# Designing a minibinder against a helix-turn-helix protein

The most distinctive residue of this site is a lone tyrosine, the only aromatic side chain on a surface otherwise made mostly of polar and positively charged groups. It belongs to a helix-turn-helix domain protein from Mycolicibacterium, and the sequence shown may be just one domain of it. Proteins of this fold commonly bind DNA. The binder is a 63-residue minibinder.

Target sequence: MENTRVDEAAAYFADRLRTLMGGHLAVQPRTGRQRRVTPLSVHRMLQVEHPDLKLSQTQWYRYCNGVASPRLNEVCAVADIFGVTPSYFVRDTHPH

Starting binder sequence: MNKKKLKLMKKYLKKQLKDNYKKQPGKIDKDEFEDQYEAIESAEDFEILFFALLKIIYIFFFN

Folding the sequences together gives this model.
């Protein structure tokens, strides 16, 4: 458990993100076309809306693939992009 | 230095994506193909291209 704690958090974030990307459609104005979000398109949005993160494309793909855990400020920025609370990406360790 | 090898890997992966898409056109739609193609084109290093390779494998060989 302790030896895999980062791996579990990284995997959880990647899974929750994949769910949001699969269900999140951005409708283009006036064309009505829905655009699927992708890891690439989300990284571009993060660079525009949260440039102070200085988040490299490589590090972003690591988060998307569950091989590294994002920092808390990065979680908050991603949550902002999708309109969810940061807690969406953090596993609840105290179930009730 | 690594730019030449990166370009060669991109050329290879774009070819693999195109060839597999033609062989199995039902596995992804045209929008998904274009998204994967752009991801390969935009890759800044080999680690990103490795993730792209894994994606091609998952799409065409494990579906």
């Amino acid at each position: 458990m302790e030896n895999t704690r980062v791996d579990e958090a990284a995997a959880y974030f990647a899974d929750r993100l994949r769910t949001l990307m699969g269900g999140h459609l951005a409708v283009q104005p006036r064309t009505g076309r829905q655009r699927r979000v992708t890891p690439l398109s989300v990284h571009r949005m993060l660079q525009v809306e949260h440039p102070d993160l200085k988040l490299s494309q490589t590090q972003w793909y690591r988060y998307c693939n569950g091989v590294a855990s994002p920092r808390l400020n990065e979680v908050c920025a991603v949550a902002d992009i999708f309109g969810v609370t940061p807690s969406y990406f953090v596993r609840d360790t105290h179930p009730h | 230095m690594n730019k030449k090898k990166l370009k060669l890997m991109k050329k290879y992966l774009k070819k693999q994506l195109k060839d597999n898409y033609k062989k199995q056109p039902g596995k992804i739609d045209k929008d998904e193909f274009e998204d994967q193609y752009e991801a390969i084109e935009s890759a800044e290093d080999f680690e990103i291209l490795f993730f792209a390779l894994l994606k091609i494998i998952y799409i065409f060989f494990f579906n």

The tyrosine is Y61. Around it on the target's helices lie L40, R44, Q57, T58, R62 and N65, with R36 and T38 in a nearby loop. The starting binder meets this surface with two helices and the loop between them. On helix 2 and just before it, D29, E32, D35 and E38 supply negative charge near R36 and R44, while S42 sits against L40. In the loop, E44 and D45 meet Q57 and T58. On helix 3, E47 pairs with R62, I48 covers Q57, T58 and Y61, and F51 lies against Y61, R62 and N65.

All structures and outcomes here are computed, and no experiment has tested any of them. Each round edits the template, meaning the best design so far.

## Round 1: E47F

This edit replaces a glutamate near the start of the binder's helix 3 with phenylalanine. Predicted engagement of the target by the E47F variant wanes sharply, and the template stays as it was. In the template, E47 packs against the target's T58 and R62 and forms a salt bridge with R62. The model cannot place the variant with confidence, so its new contacts are unknown. A likely reason is the loss of the negative charge facing R62, which phenylalanine cannot replace.

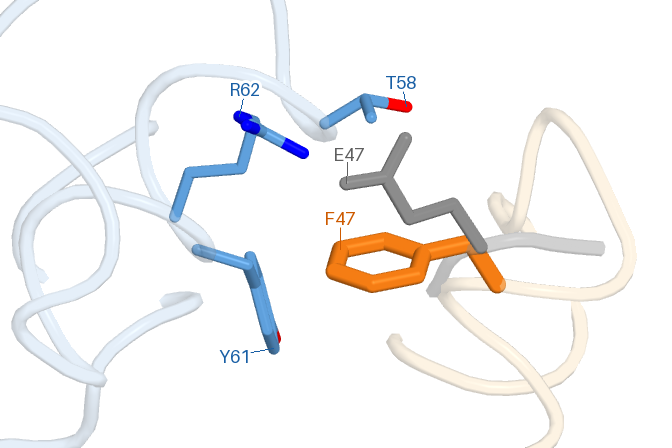
Close-up of E47F, with the old side chain gray, the new one orange and target residues T58, Y61 and R62 blue. Dashes in these pictures mark polar contacts in a single prediction; a bond that most other predictions lack is treated as absent in the text.

## Round 2: D29E/A39L/A43I

Here the binder takes a longer acid at position 29, before helix 2, and larger greasy side chains at 39, on helix 2, and 43, in the following loop. The D29E/A39L/A43I variant looks like a much worse binder than the template in the prediction, so the template is kept. D29 forms a salt bridge with the target's R36; A39 lightly touches L40 and Y61, and A43 lightly touches Q57. No reliable placement emerges for the variant. The added bulk at the two alanines may crowd the interface, but the round cannot separate the three edits.

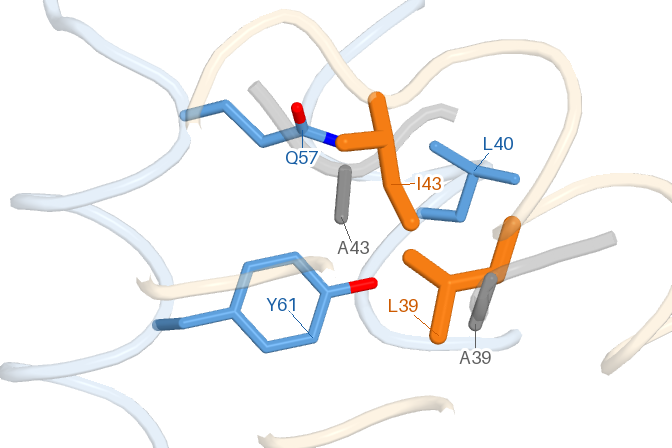
Close-up of A39L and A43I, with target residues L40, Q57 and Y61.

## Round 3: I48R

This single edit puts an arginine in place of isoleucine on the binder's helix 3. In this model, I48R appears to leave the binder far worse at binding the target, and the template does not change. I48 packs on the target's Q57, T58 and Y61, and the arginine variant has no dependable pose to compare. The probable cause is a charged side chain replacing a greasy one at a packed position.

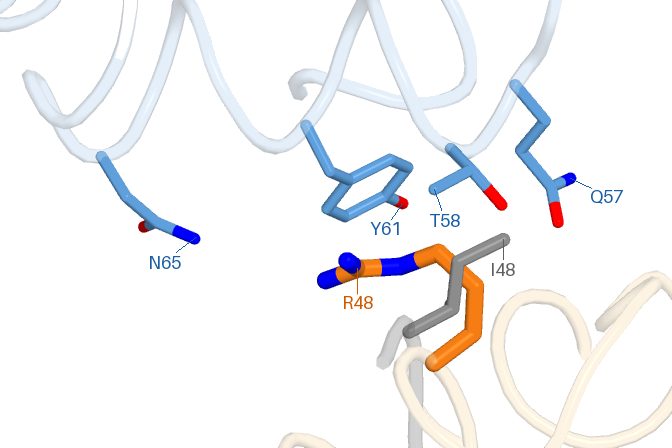
Close-up of I48R, with target residues Q57, T58, Y61 and N65.

## Round 4: E38D/A43N

The binder's helix 2 gets a shorter acid at 38, and the loop gets asparagine at 43. Engagement of the target by the E38D/A43N variant is predicted to wane greatly; the template carries on unedited. E38 packs on the target's L40 and forms a salt bridge with R44, while A43 makes only slight contact with Q57. The variant's position on the target is uncertain. Aspartate keeps the charge but has a shorter reach, which may weaken the pairing with R44, though A43N could equally be to blame.

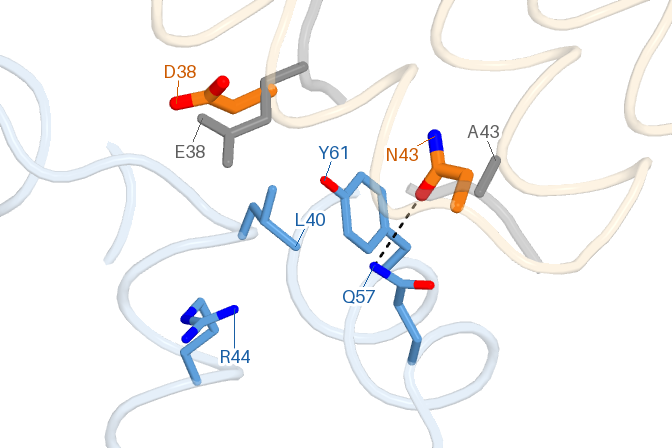
Close-up of E38D and A43N, with target residues L40, R44, Q57 and Y61.

## Round 5: S42Q

One edit lengthens a polar side chain near the end of the binder's helix 2. The S42Q variant looks like a better binder than the template in the prediction, and it becomes the new template. Both S42 and Q42 pack on the target's L40, and both make a hydrogen bond to Q57 through the binder's backbone, which a side-chain swap can leave in place. The listed contacts are the same, so they do not account for the gain. The larger glutamine may simply cover more of the surface.

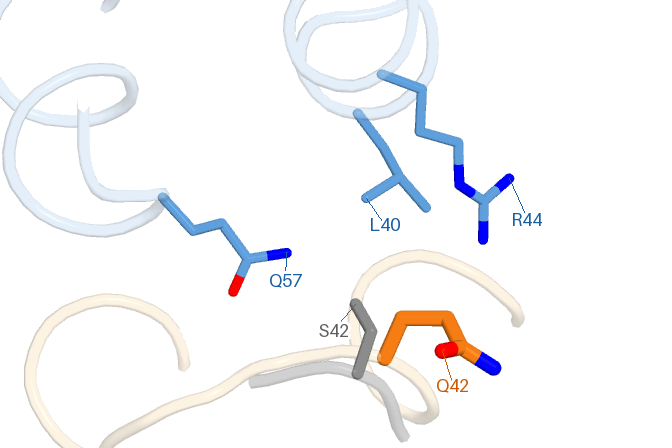
Close-up of S42Q, with target residues L40, R44 and Q57.

## Round 6: E47A/I48L

Two neighbors on the binder's helix 3 change together: glutamate to alanine at 47 and isoleucine to leucine at 48. In this model, E47A/I48L appears to leave the binder far worse at binding the target, so S42Q remains the template. E47 holds the target's R62 by a salt bridge and also packs on T58; I48 packs on Q57, T58 and Y61. The variant is not confidently docked. Removing the charge opposite R62 is a plausible cause, but the share owed to I48L is unknown.

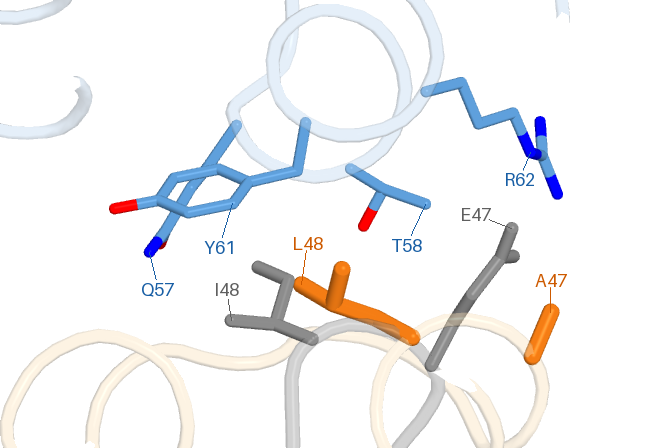
Close-up of I48L and E47A, with target residues Q57, T58, Y61 and R62.

## Round 7: E38N/E44D/L49Y

This round neutralizes the acid at 38 on the binder's helix 2, shortens the one at 44 in the loop and places tyrosine at 49 on helix 3. Modelled engagement of the target by the E38N/E44D/L49Y variant drops heavily, and the template holds. E38 pairs with the target's R44 and packs on L40. E44 packs on Q57 and bonds to it through its backbone, while L49 has no steady contact with the target. With no trustworthy pose, the new contacts are unknown. Losing the charge that faces R44 may matter, but three edits are tangled here.

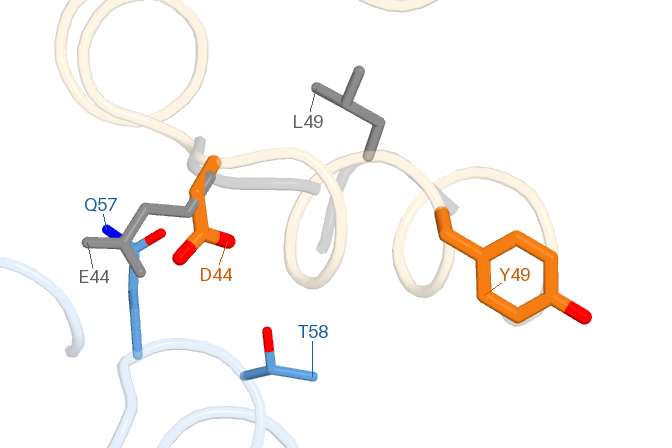
Close-up of E44D and L49Y, with the variant laid onto the earlier design's pose and target residues Q57 and T58 drawn.

## Round 8: D31G/E38W/Q42D

All three edits fall on the binder's helix 2: glycine at 31, tryptophan at 38 and aspartate at 42. The D31G/E38W/Q42D variant looks like a far worse binder than the template by prediction, and it is not carried forward. D31 only grazes the target's R35 and R36. E38 supplies the salt bridge to R44, and Q42 packs on L40. The model gives no secure arrangement for the variant. Tryptophan cannot replace the charge of E38, a likely handicap, though the other edits may contribute.

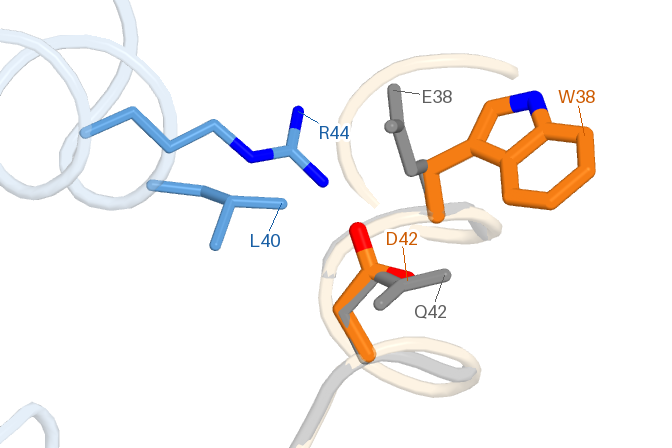
Close-up of Q42D and E38W, with the variant laid onto the earlier design's pose and target residues L40 and R44 drawn.

## Round 9: E44M

A single edit exchanges the glutamate in the binder's loop for methionine. In this model, E44M appears to leave the binder much worse at binding the target, and the template is retained. E44 packs on the target's Q57 and also reaches it with a backbone hydrogen bond. That bond does not depend directly on the side chain, yet the variant has no well-defined pose. One inference is that an uncharged, greasy side chain suits the polar Q57 less well than glutamate does.

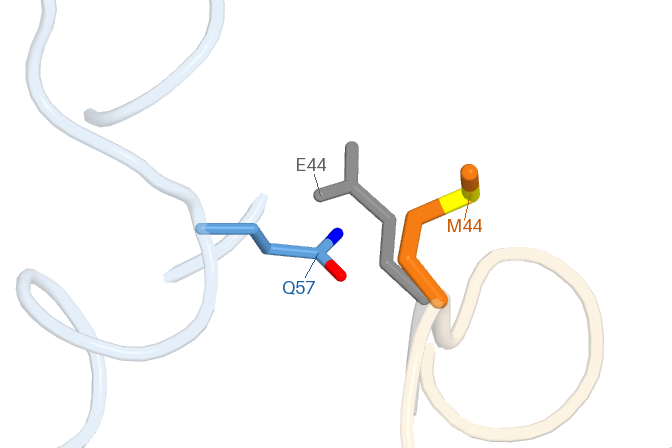
Close-up of E44M, with the variant laid onto the earlier design's pose and target residue Q57 drawn.

## Round 10: D45L/F51L

Leucine enters the binder twice, at 45 in the loop and at 51 on helix 3. Engagement of the target by the D45L/F51L variant wanes strongly in the prediction, leaving the template in place. D45 makes a hydrogen bond to the target's T58 and packs on it; F51 packs on Y61, R62 and N65. The variant's pose is too doubtful to read. Leucine offers no polar group for T58 and no aromatic ring for Y61, so either edit could be responsible.

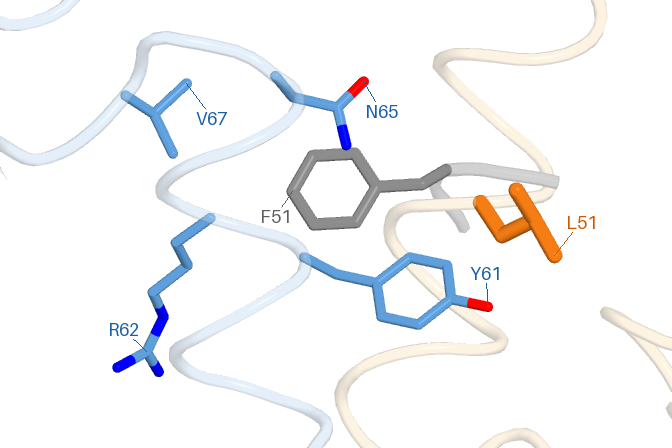
Close-up of F51L, with the variant laid onto the earlier design's pose and target residues Y61, R62, N65 and V67 drawn.

## Round 11: Q42R/E44L/E47D

The binder receives arginine at 42 on helix 2, leucine at 44 in the loop and a shorter acid at 47 on helix 3. The Q42R/E44L/E47D variant looks like a far worse binder than the template in this computation, and the template persists. Q42 packs on the target's L40, E44 on Q57, and E47 on T58 and R62, with a salt bridge to R62. Where the variant would sit is unclear. Arginine adds positive charge close to R44, a possible source of repulsion, but no single edit can be singled out.

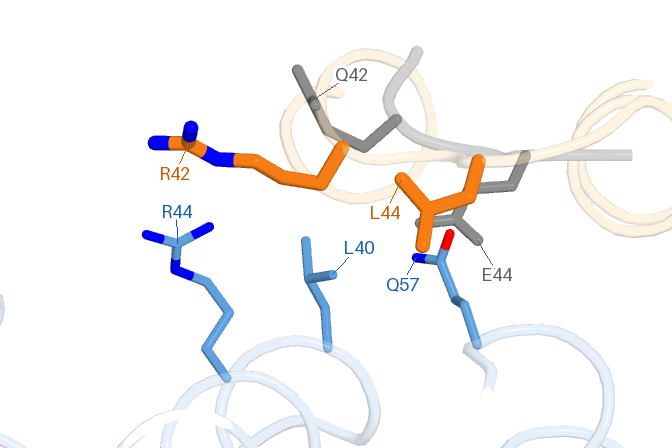
Close-up of Q42R and E44L, with target residues L40, R44 and Q57.

## Round 12: F51Q

This edit swaps the phenylalanine on the binder's helix 3 for glutamine. In this model, F51Q appears to leave the binder far worse at binding the target, so the template stands. F51 packs on the target's Y61, R62 and N65. Q51 has only a slight contact with N65, and the nearby E47 also loses its packing on R62. The likely reason is that a polar side chain cannot replace the greasy, aromatic surface that covered Y61.

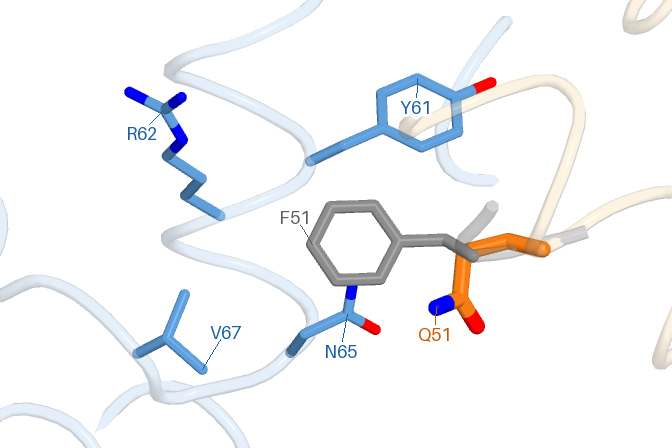
Close-up of F51Q, with target residues Y61, R62, N65 and V67.

## Round 13: D29S/E32A/A52L

Two acids at the start of the binder's helix 2 region become small side chains, and alanine becomes leucine at 52 on helix 3. Predicted engagement of the target by the D29S/E32A/A52L variant intensifies, and it becomes the new template. D29 had only a light contact with the target's R36 in the previous template, and S29 has none. E32 packed on R36, whereas A32 scarcely meets it. L52 gains a light contact with Y61, and D35 shifts its salt bridge from R35 to R36. Added greasy surface near Y61 may help, but the three edits share the credit.

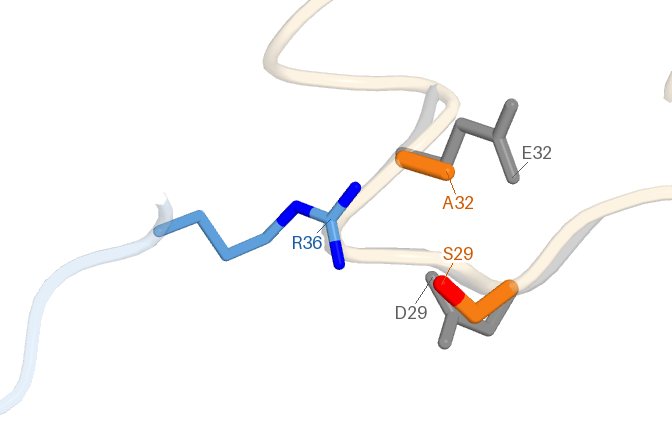
Close-up of E32A and D29S, with target residue R36.

## Round 14: D31S/D45E/F51L

The binder loses an acid at 31 on helix 2, gains a longer one at 45 in the loop and has leucine at 51 on helix 3. The D31S/D45E/F51L variant looks like a much worse binder than the template in the prediction, and the template is unchanged. D31 packs on the target's R36, D45 bonds to T58, and F51 packs on Y61, R62 and N65. No firm pose is available for the variant. Loss of the aromatic ring beside Y61 is one candidate explanation among the three edits.

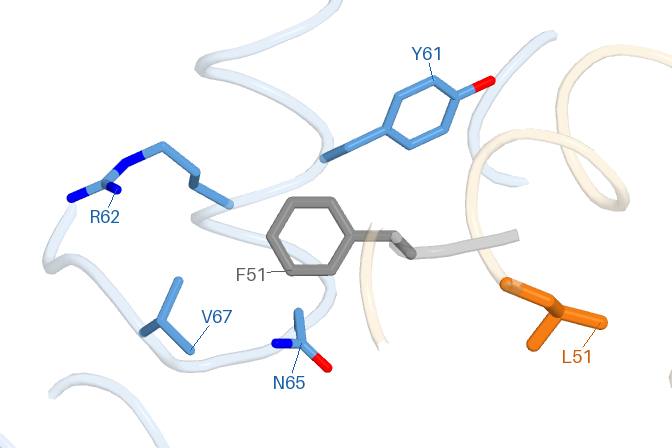
Close-up of F51L, with target residues Y61, R62, N65 and V67.

## Round 15: D35E/F51I

The acid at 35 on the binder's helix 2 grows longer, and isoleucine replaces phenylalanine at 51 on helix 3. In this model, D35E/F51I appears to leave the binder far worse at binding the target; the template goes forward as before. D35 forms a salt bridge with the target's R36 and packs on R36 and T38, while F51 covers Y61, R62 and N65. The model is unsure how the variant docks. Isoleucine is greasy but not aromatic, which may cost packing at Y61, though D35E is not excluded.

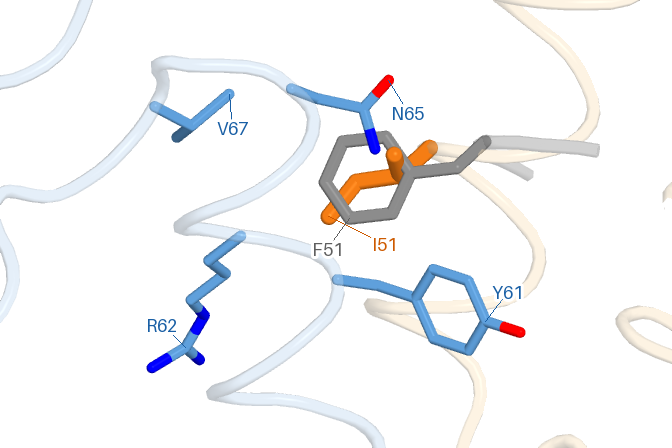
Close-up of F51I, with target residues Y61, R62, N65 and V67.

## Round 16: Q16I/I48V

Isoleucine enters the binder's helix 1 at 16, and valine trims the side chain at 48 on helix 3. Engagement of the target by the Q16I/I48V variant is predicted to intensify, and this variant becomes the template. Position 16 has no steady contact with the target before or after. V48 keeps the packing of I48 on Q57, T58 and Y61. The contacts therefore do not explain the gain, and the two edits cannot be separated.

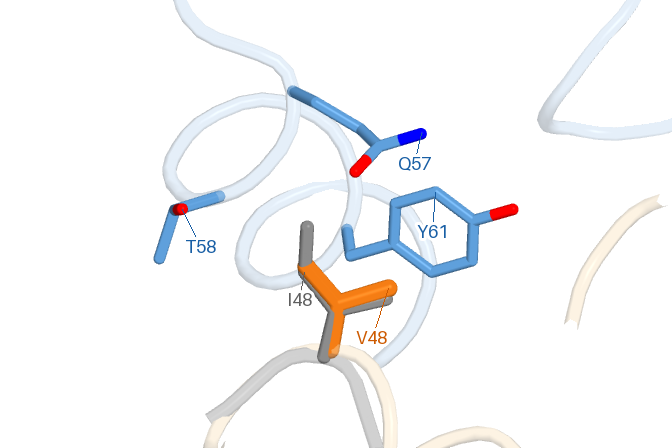
Close-up of I48V, with target residues Q57, T58 and Y61.

## Round 17: Q42S/V48I/L52M

Serine returns at 42 on the binder's helix 2 and isoleucine at 48 on helix 3, while methionine enters at 52. The Q42S/V48I/L52M variant looks like a far worse binder than the template by prediction, so the template is retained. S42 still packs on the target's L40, keeps the backbone hydrogen bond to Q57 and adds one to R44. I48 packs on the same three residues as V48, and M52 stays against Y61 as L52 does. These contacts leave the large drop unexplained.

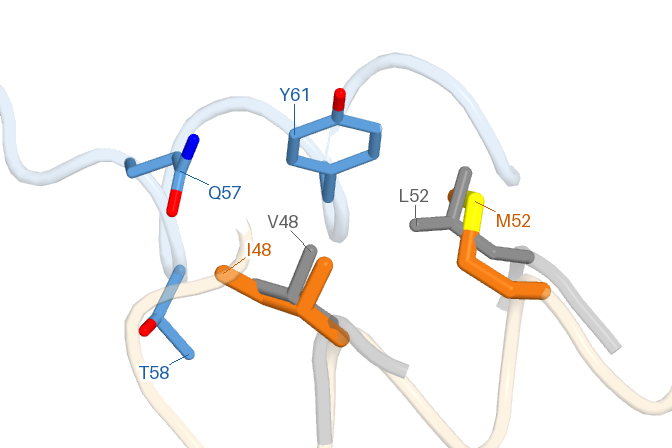
Close-up of V48I and L52M, with target residues Q57, T58 and Y61.

## Round 18: E34K/E47M/L52I

The binder takes lysine at 34 on helix 2, with methionine at 47 and isoleucine at 52 on helix 3. In this model, E34K/E47M/L52I appears to leave the binder far worse at binding the target, and the template stays. Position 34 has no steady target contact either way. M47 still packs on the target's T58 but loses both the packing and the salt bridge with R62, and I52 retains only a light touch on Y61. The missing charge opposite R62 is a likely contributor, alongside the weaker contact at 52.

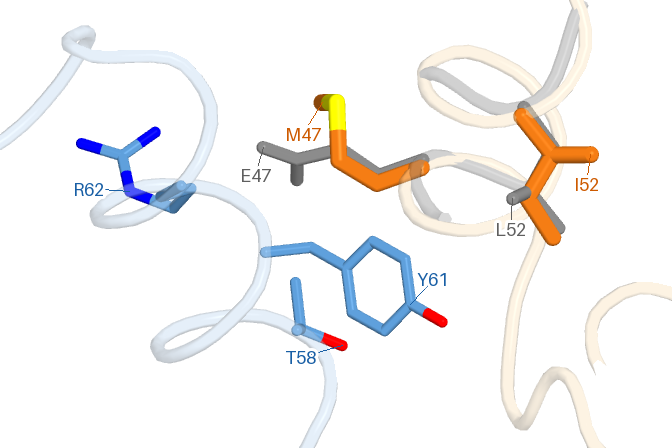
Close-up of E47M and L52I, with target residues T58, Y61 and R62.

## Round 19: Q42L/E47T

Leucine replaces glutamine at 42 on the binder's helix 2, and threonine replaces glutamate at 47 on helix 3. Predicted engagement of the target by the Q42L/E47T variant wanes, plainly but less drastically than in the other losing rounds, and the template is kept. L42 holds the backbone hydrogen bond to Q57 but no longer packs on L40. T47 still packs on T58 but gives up R62 entirely. The lost charge at 47 probably matters, though the edit at 42 may add to the decline.

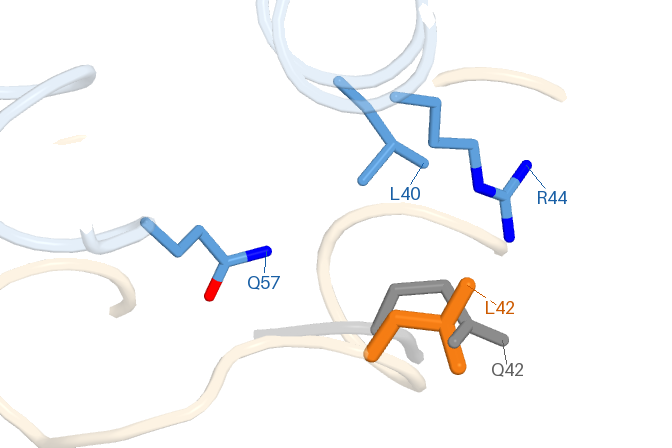
Close-up of Q42L, with target residues L40, R44 and Q57.

## The final design

The best design overall is the template set in round 16, carrying D29S, E32A, S42Q, A52L, Q16I and I48V relative to the start. It is predicted to be a far better binder than the starting design, with a confidently modelled interface.

Final binder sequence: MNKKKLKLMKKYLKKILKDNYKKQPGKISKDAFEDQYEAIEQAEDFEVLFFLLLKIIYIFFFN

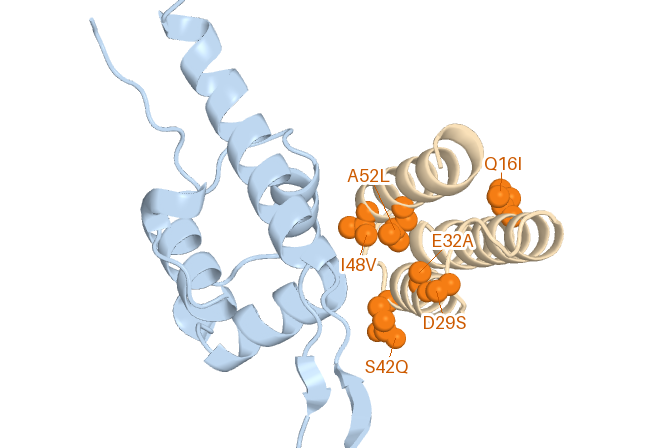
The whole final complex, with the target pale blue, the binder pale orange and the side chains that differ from the start as orange spheres.

## What this target wants from a binder

The predictions favor a greasy center around the target's Y61, ringed by acids that answer its arginines. At binder position 51, phenylalanine is the side chain to keep: glutamine fails on its own, and leucine and isoleucine appear only in losing combinations. Position 48 calls for a compact, branched, greasy side chain. Isoleucine and valine both serve in successful templates, while arginine alone is strongly disfavored. Leucine at 52 adds cover near Y61, although its own effect was never isolated.

Position 47 wants glutamate, facing R62. Every replacement tried there loses, but only phenylalanine was tested alone. Glutamate at 38 and aspartate at 35 likewise face R44 and R36, and their replacements fare badly, always in company with other edits. Not every acid is needed: those at 29 and 32 give way to small side chains in a round that improves the prediction.

Glutamine at 42 is favored over serine by a clean single edit. In the loop, glutamate at 44 is favored over methionine, also by a single edit, and aspartate at 45 is best kept for its hydrogen bond to T58, though it was never tested alone.

What to avoid, then, is a charge in the greasy center, a greasy replacement for the acid facing R62, and loss of the ring at 51. Extra bulk at the small positions 39 and 43 also deserves caution, on weaker evidence. Finally, matching contacts do not guarantee a matching prediction, as rounds 16 and 17 show.